# Side-chain changes in a nanobody designed against a HEAT repeat protein

The target is a bacterial HEAT repeat domain-containing protein.

Target sequence: MDHAQWQRIVGALRDVSDIDSAVAAAAELQASASSEDLQRLVALLTDESFFVREAAAWSLSDLGRVDVLPQLLAAYQRGFDEGHDNDGFSAALIDLVQSKSVESQTQLQALATANDSALRENAVWLLEFVRDALDGGAQSR

Starting nanobody, numbered sequentially along the chain: DVQLVESGGGLVQPGGSLRLSCAASESNISLYAWAWYRQGPGEQRELVAVIAILDYIIYADSVKGRFTISRDNAKNMVYLLMSNLRPEDTAVYYCNRFGQEPWGQGTQVTVSS

Co-folded model of the target and the binder:
């Protein structure tokens, strides 16, 4: 994605006074983001806006980047700490780990031993969805 | 063909230091998270450290304050500096992209008095 398109999308995502444009920008980000945008997407996981962090999570989930789980789980926890219900963010995480079940299982098991308690707890929670997908979720999907 | 070459292992006394190196054949290692794992005799492979995208770092509790993960993007190198080594740090150490397989051969670290 070129610089001008990126700046326009991110500007619209941050504009809380124009919800329709922000929602359209989230859809455009998800449709247009590619691997070249990875570092910029990961940087958005630390944005002050919950909506920006959630939009970035959906794009990273679509890219199948299991190796971003540490940053995704940190941003997920920040949403709870700020008092958000986090349902959209939860859905992006579940979609990622179920679509990449094998890769996610090993890495979530590793993260469940990390020294950060929120990271451990969120990794344990996601492991349940990985197990569902590995045990037979493929037949129902 | 992913080519990951771990090196820098050896025999060291308790309290000693070693620096492990991981050479990746891929360019642009800053686009990925990298991890060191270790496996002792008869044990499961366990996470030691992760250096994620934009240098977000996680350590296992057992090594925090003693080990340092780092990378040099220009040289395509990932490092693990191990200090104040203990006999329980004895293991084969593996470097890999976090979330990826397969594993390399690893490098043996032996800490004995």
């Amino acid at each position: 994605m070129d610089h001008a398109q990126w700046q326009r999308i991110v500007g619209a995502l941050r504009d809380v006074s124009d919800i329709d444009s922000a929602v359209a920008a989230a859809a455009e980000l998800q449709a247009s983001a590619s691997s070249e945008d990875l570092q910029r997407l990961v940087a958005l996981l630390t944005d002050e806006s919950f909506f920006v962090r959630e939009a970035a999570a959906w794009s990273l989930s679509d890219l199948g980047r299991v190796d971003v789980l540490p940053q995704l789980l940190a941003a997920y926890q920040r949403g709870f700490d700020e008092g958000h219900d986090n349902d959209g963010f939860s859905a992006a995480l579940i979609d990622l780990v179920q679509s990449k079940s094998v890769e996610s299982q090993t890495q979530l098991q590793a993260l469940a031993t990390a020294n950060d308690s929120a990271l451990r707890e969120n990794a344990v929670w996601l492991l349940e969805f990985v197990r569902d997908a590995l045990d037979g979720g493929a037949q129902s999907r | 063909d992913v080519q990951l070459v771990e090196s820098g292992g050896g025999l060291v006394q308790p309290g000693g230091s070693l620096r492990l190196s991981c050479a990746a054949s891929e360019s642009n290692i800053s686009l990925y998270a990298w991890a060191w794992y270790r496996q002792g005799p008869g044990e499961q492979r366990e996470l030691v450290a992760v250096i994620a995208i934009l240098d977000y770092i996680i350590y296992a509790d057992s090594v925090k304050g003693r080990f340092t993960i780092s990378r040099d993007n220009a040289k395509n190198m990932v490092y693990l500096l191990m200090s104040n080594l203990r006999p329980e740090d004895t293991a084969v150490y593996y470097c890999n992209r976090f979330g990826q397989e397969p594993w390399g051969q690893g490098t043996q670290v032996t800490v004995s008095s």

Every structure and outcome here comes from computational prediction, and none from a laboratory measurement.

1. Variant p.Ile53Met shows a large loss of predicted affinity against the starting design. In the binder's CDR2 loop, Ile53 rests against target Leu38 and Val42, while its backbone hydrogen-bonds to target Gln71. With methionine, the binder cannot be placed reliably. Both side chains are hydrophobic, so this helical patch probably favors the compact, branched shape of isoleucine over a longer, flexible chain.

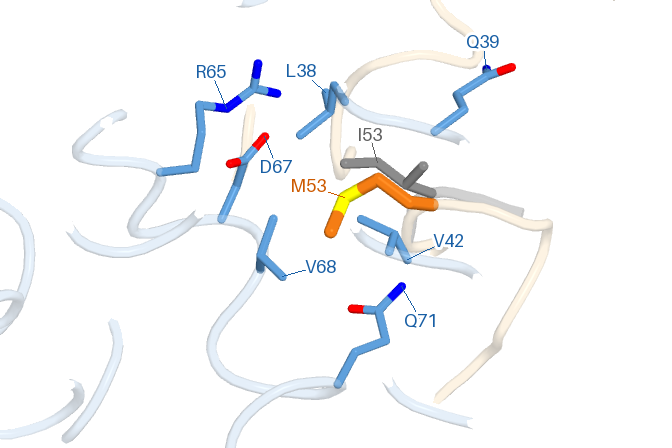
Change p.Ile53Met overlaid on the earlier pose, with the old side chain gray, the new one orange, and target residues including Leu38, Val42 and Gln71 blue. The close-ups each come from a single predicted structure, whose polar contacts are dashed; only those that persist from model to model count as bonds in the text.

2. When introduced into the starting binder, p.Leu31Met severely impairs predicted binding. Leu31, in CDR1, lies against target Gln39 and makes a backbone hydrogen bond to target Arg65. The variant yields no dependable model of the complex. Methionine's flexibility may support this stretch of loop less well, although there are no new contacts with which to test that idea.

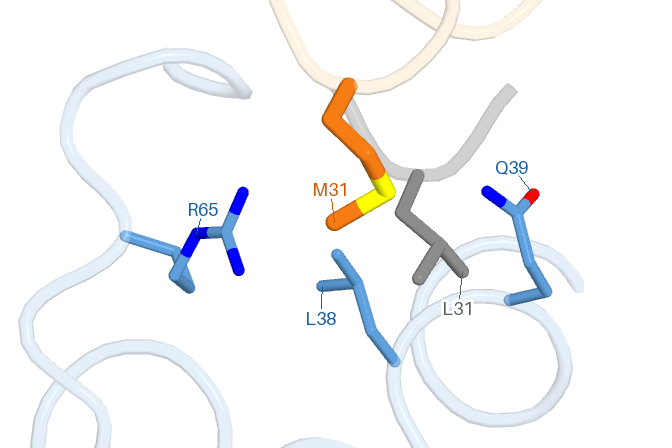
Change p.Leu31Met beside target Leu38, Gln39 and Arg65.

3. Bearing the p.Phe98Tyr substitution, the binder is predicted to bind much less strongly. Phe98, in CDR3, sits among target Asp67, Pro70, Gln107 and Leu111, whereas the tyrosine variant has no well-defined position on the target. The only addition is a hydroxyl at the ring's tip, which may crowd the site or become buried without a hydrogen-bonding partner.

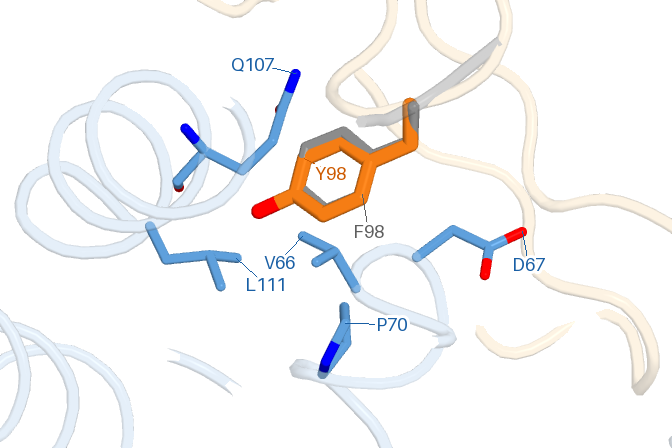
Change p.Phe98Tyr overlaid on the earlier pose, with target Asp67, Pro70, Gln107 and Leu111.

4. The modelled interaction between the target and the p.Ile58Ala variant suffers badly. Ile58, in CDR2, meets the nonpolar side chains of target Pro70 and Leu119. Once it is cut back to a methyl group, the arrangement of the two proteins becomes uncertain. Alanine is probably too short to cover this patch and shield it from water.

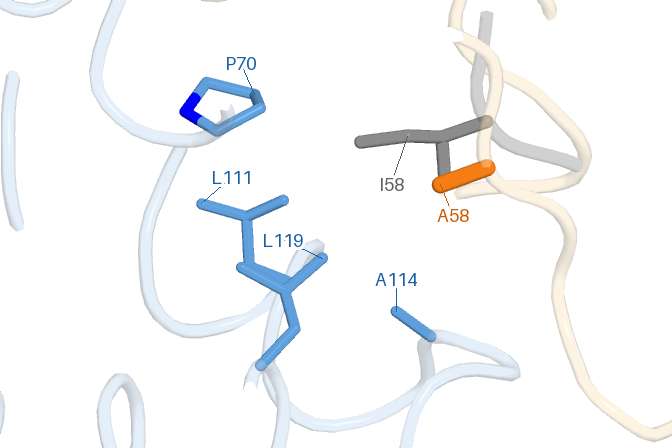
Change p.Ile58Ala with target Pro70, Leu111, Ala114 and Leu119.

5. Variant p.Phe98Thr brings a loss of predicted affinity. The binder's phenyl ring spans target Asp67, Pro70, Gln107 and Leu111, and no trustworthy contacts can be assigned to its replacement. Small and partly polar, threonine presumably cannot supply the same broad surface. The starting design remains the running best.

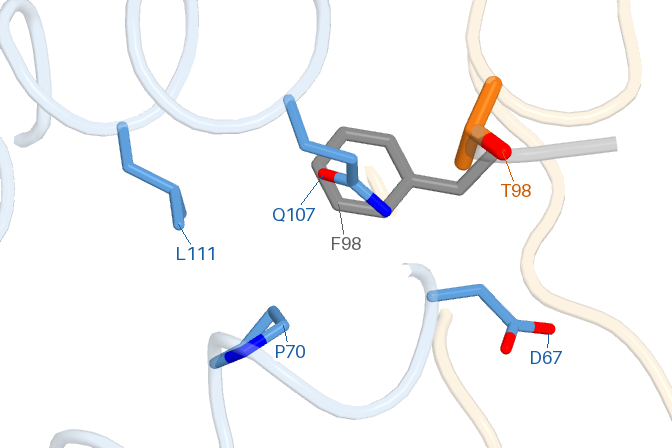
Change p.Phe98Thr among target Asp67, Pro70, Gln107 and Leu111.

6. Introducing p.Ser30Asp improves predicted binding to the target. Ser30, in CDR1, hydrogen-bonds to target Gln39 through its backbone alone. Aspartate keeps that bond and adds one from its side chain to the same residue. A carboxylate is a good acceptor for a glutamine amide, which may account for the gain. This variant becomes the running best.

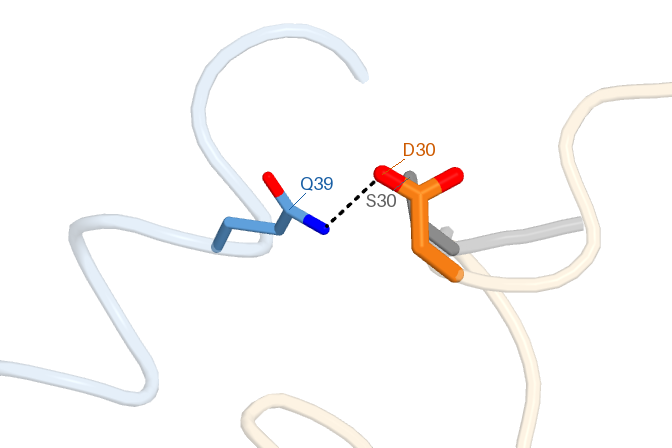
Change p.Ser30Asp next to target Gln39.

7. With p.Phe98Trp added, the binder is expected to bind far more strongly. In the running best, Phe98 touches target Pro70, Gln107, Ala110 and Leu111, and its backbone hydrogen-bonds to that glutamine. Tryptophan trades the contact with target Ala110 for one with Asp67 and retains the rest. Elsewhere, binder Ile58 now reaches target Leu111, and binder Asp61 forms a backbone-to-backbone hydrogen bond with target Thr113. The broader indole ring seems to fill the site better and to settle neighboring parts of the interface. Trp98 is carried forward with Asp30.

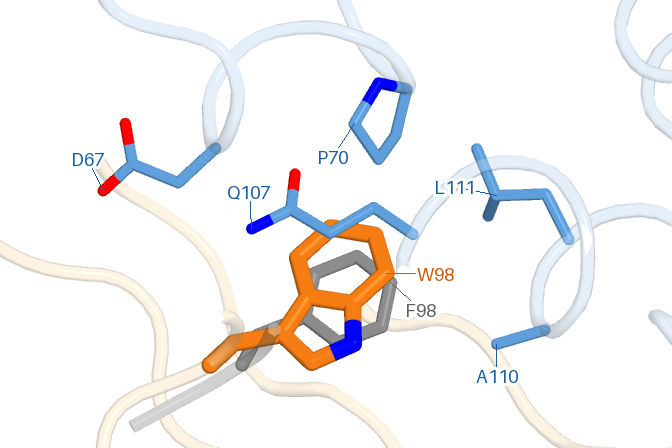
Change p.Phe98Trp among target Asp67, Pro70, Gln107, Ala110 and Leu111.

8. The predicted interaction suffers heavily in the p.Ala33Lys variant. Ala33, in CDR1, lies against target Asp67 and hydrogen-bonds to it through the backbone. A lysine near an aspartate might suggest a salt bridge, yet no reliable complex emerges. The likely difficulty is space: where the binder's main chain approaches so closely, a long side chain may not fit, whatever its charge.

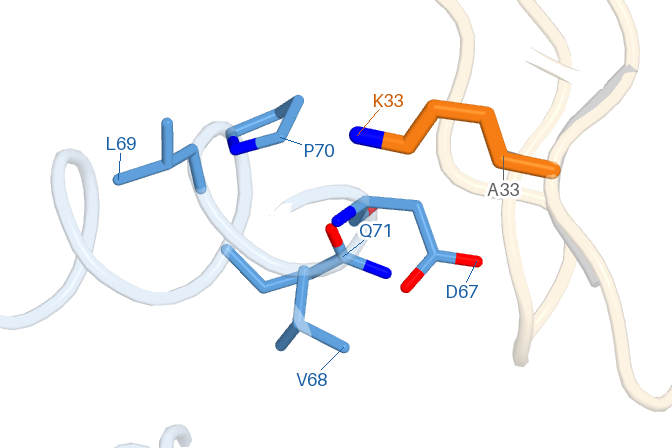
Change p.Ala33Lys overlaid on the earlier pose, with target residues Asp67 through Gln71.

9. Variant p.Trp98Met gives a steep drop in predicted affinity. Binder Trp98 contacts target Asp67, Pro70, Gln107 and Leu111, but methionine touches only the glutamine and loses the backbone hydrogen bond to it. Binder Asp30, Ile58 and Asp61 also lose links to target Gln39, Leu111 and Thr113, respectively. A slender hydrophobic chain apparently cannot position the binder as the rigid indole does.

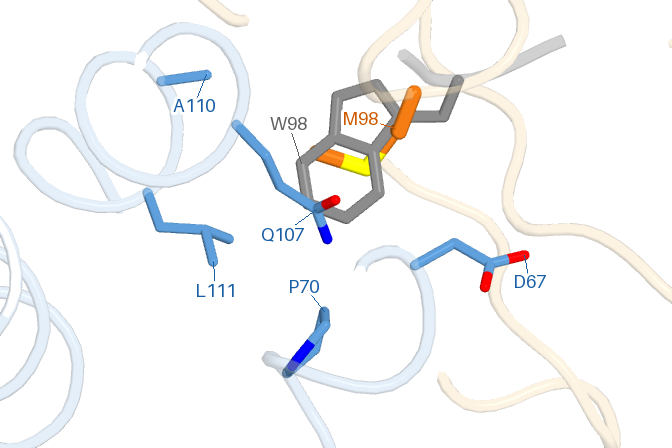
Change p.Trp98Met with target Asp67, Pro70, Gln107, Ala110 and Leu111.

10. When introduced into the running best, p.Asp30Ala greatly impairs predicted binding. The local contacts do not explain this: in the current model, binder Asp30 shows only its backbone hydrogen bond to target Gln39, and alanine keeps it. The visible losses are distant, between binder Ile58 and target Leu111 and between binder Asp61 and target Thr113. Aspartate may therefore influence how the whole binder sits.

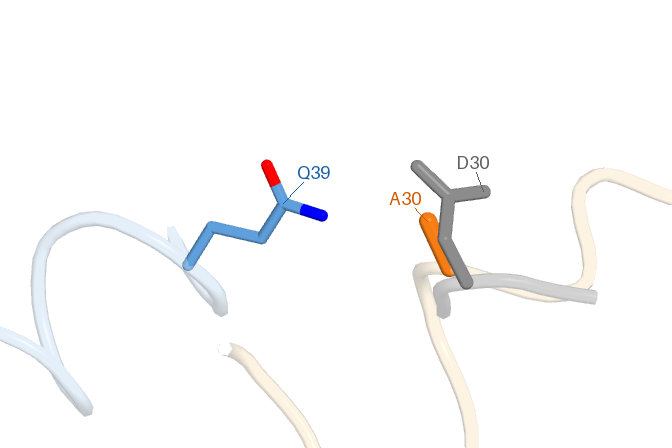
Change p.Asp30Ala next to target Gln39.

11. Carrying p.Ile53Ala, the binder is predicted to hold the target far more weakly. Binder Ile53 covers target Leu38 and Val42 and bonds through its backbone to target Gln71, while the alanine variant finds no convincing placement. Lost hydrophobic surface is a plausible cause. Taken with the methionine result, this suggests that the site selects for both bulk and shape.

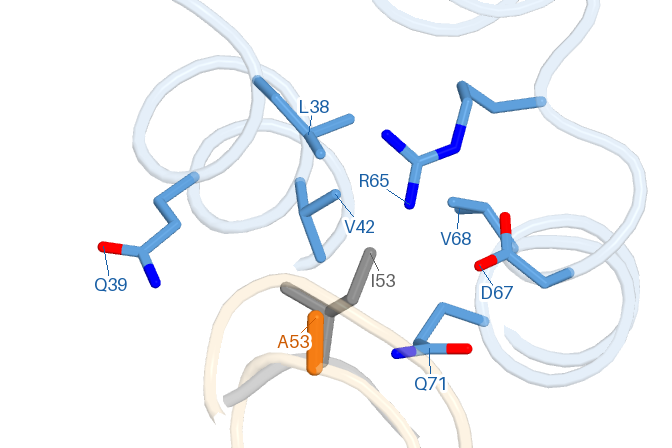
Change p.Ile53Ala overlaid on the earlier pose, with target residues including Leu38, Val42 and Gln71.

12. The computed interaction between the target and the p.Ile58Leu variant suffers greatly. Like isoleucine, leucine at this CDR2 position touches target Pro70 and Leu119, but it misses target Leu111. The main-chain hydrogen bonds from binder Tyr59 to target Asn115 and from binder Asp61 to target Thr113 disappear, as does the contact of binder Lys64 with target Asn115. Since the two side chains are isomers, moving the branch away from the beta carbon seems enough to unsettle the adjoining segment.

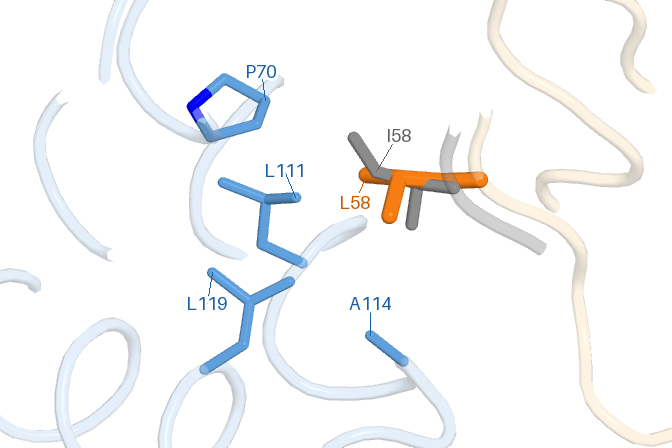
Change p.Ile58Leu with target Pro70, Leu111, Ala114 and Leu119.

13. Variant p.Leu31Phe is roughly at parity with the running best in predicted affinity. Phenylalanine preserves the binder's backbone hydrogen bond to target Arg65 but gives up leucine's contact with target Gln39. That contact thus appears dispensable, and its loss alone would not explain the earlier methionine result. The change is not carried forward.

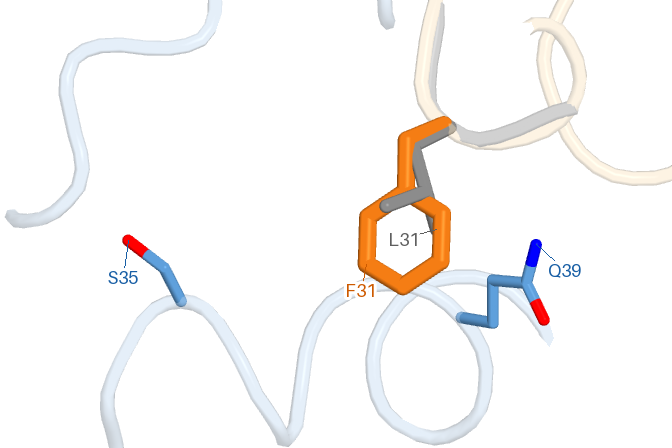
Change p.Leu31Phe beside target Ser35 and Gln39.

14. Introducing p.Trp98Gln sharply impairs modelled binding. Glutamine still touches target Gln107, but loses the backbone hydrogen bond to it and tryptophan's contacts with target Asp67, Pro70 and Leu111. Binder Ile58 and Asp61 again lose their links to target Leu111 and Thr113. Polar and nonpolar flexible chains fare similarly here, which points to the missing ring as the cause.

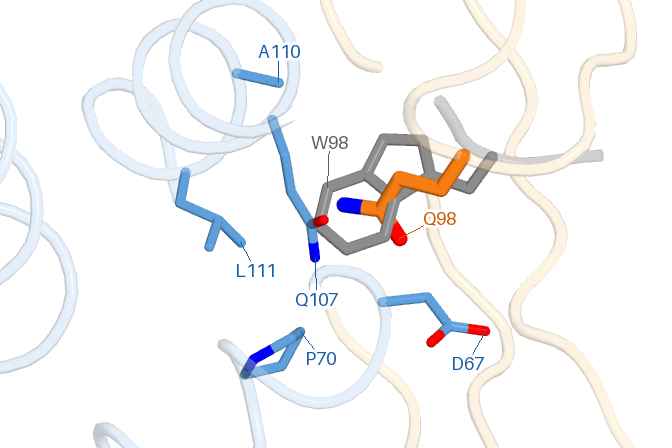
Change p.Trp98Gln among target Asp67, Pro70, Gln107, Ala110 and Leu111.

15. Bearing p.Leu54Ala, the binder is expected to bind much less tightly. Leu54, in CDR2, lies along a target helix at Gln39, Val42 and Ala43. With alanine, the model cannot settle on a bound arrangement. Binder Leu54 and its neighbor Ile53 probably form a joint hydrophobic surface around target Val42, and neither appears able to compensate when the other is shortened.

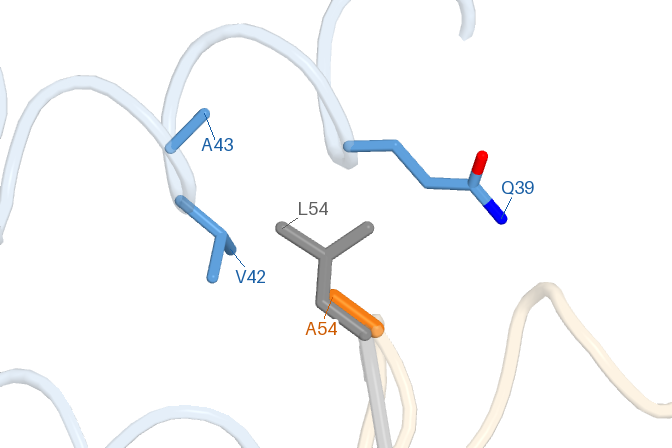
Change p.Leu54Ala beside target Gln39, Val42 and Ala43.

16. The predicted interaction between the target and the p.Ile58Val variant benefits. Valine touches target Pro70, Leu111 and Leu119 just as isoleucine does, so the contacts alone do not explain the gain. It may fit more easily because it keeps the beta branch, which alanine and leucine lack, while being a carbon smaller than isoleucine. This variant becomes the running best.

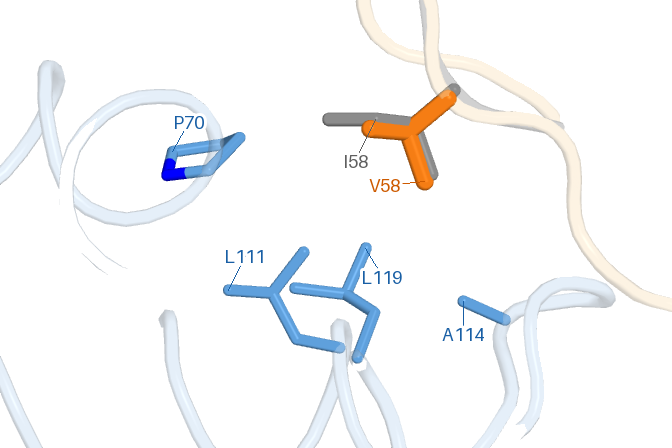
Change p.Ile58Val with target Pro70, Leu111, Ala114 and Leu119.

The best design overall combines p.Ser30Asp, p.Ile58Val and p.Phe98Trp. Its interface is modelled with confidence, and its predicted binding is far better than that of the starting nanobody.

Final sequence: DVQLVESGGGLVQPGGSLRLSCAASESNIDLYAWAWYRQGPGEQRELVAVIAILDYIVYADSVKGRFTISRDNAKNMVYLLMSNLRPEDTAVYYCNRWGQEPWGQGTQVTVSS

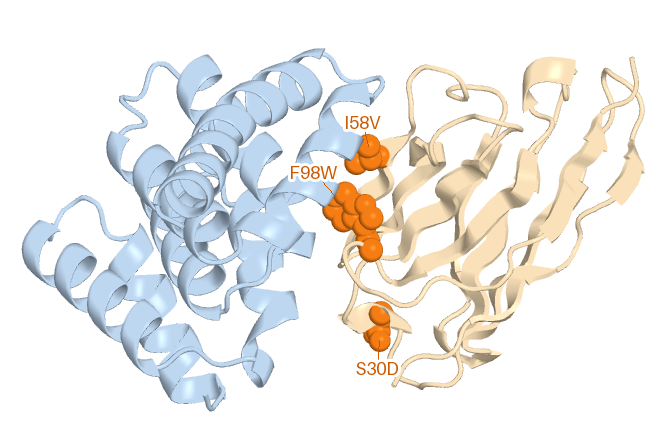
The whole final complex, with the target pale blue, the binder pale orange and the side chains that differ from the start as orange spheres.

Against this target, the predictions favor closely fitted hydrophobic side chains supported by backbone hydrogen bonds. Binder position 98 does best with tryptophan, whose broad ring meets target Asp67, Pro70, Gln107 and Leu111. Phenylalanine is a distant alternative, and tyrosine, threonine, methionine and glutamine are all disfavored. Binder position 58 prefers a beta-branched hydrophobic residue against target Pro70, Leu111 and Leu119, with valine ahead of isoleucine and both well ahead of leucine or alanine. Binder Ile53 and Leu54 are best retained over the target helix that carries Leu38, Val42 and Ala43.

In CDR1, the predictions favor aspartate at position 30, beside target Gln39, and the small alanine over lysine at position 33, against target Asp67. Binder position 31 accepts leucine or phenylalanine. The changes to avoid, on this evidence, are trimming the CDR2 hydrophobic contacts to alanine, placing methionine at binder positions 31, 53 or 98, and adding a long charged side chain where the backbone already lies close to the target.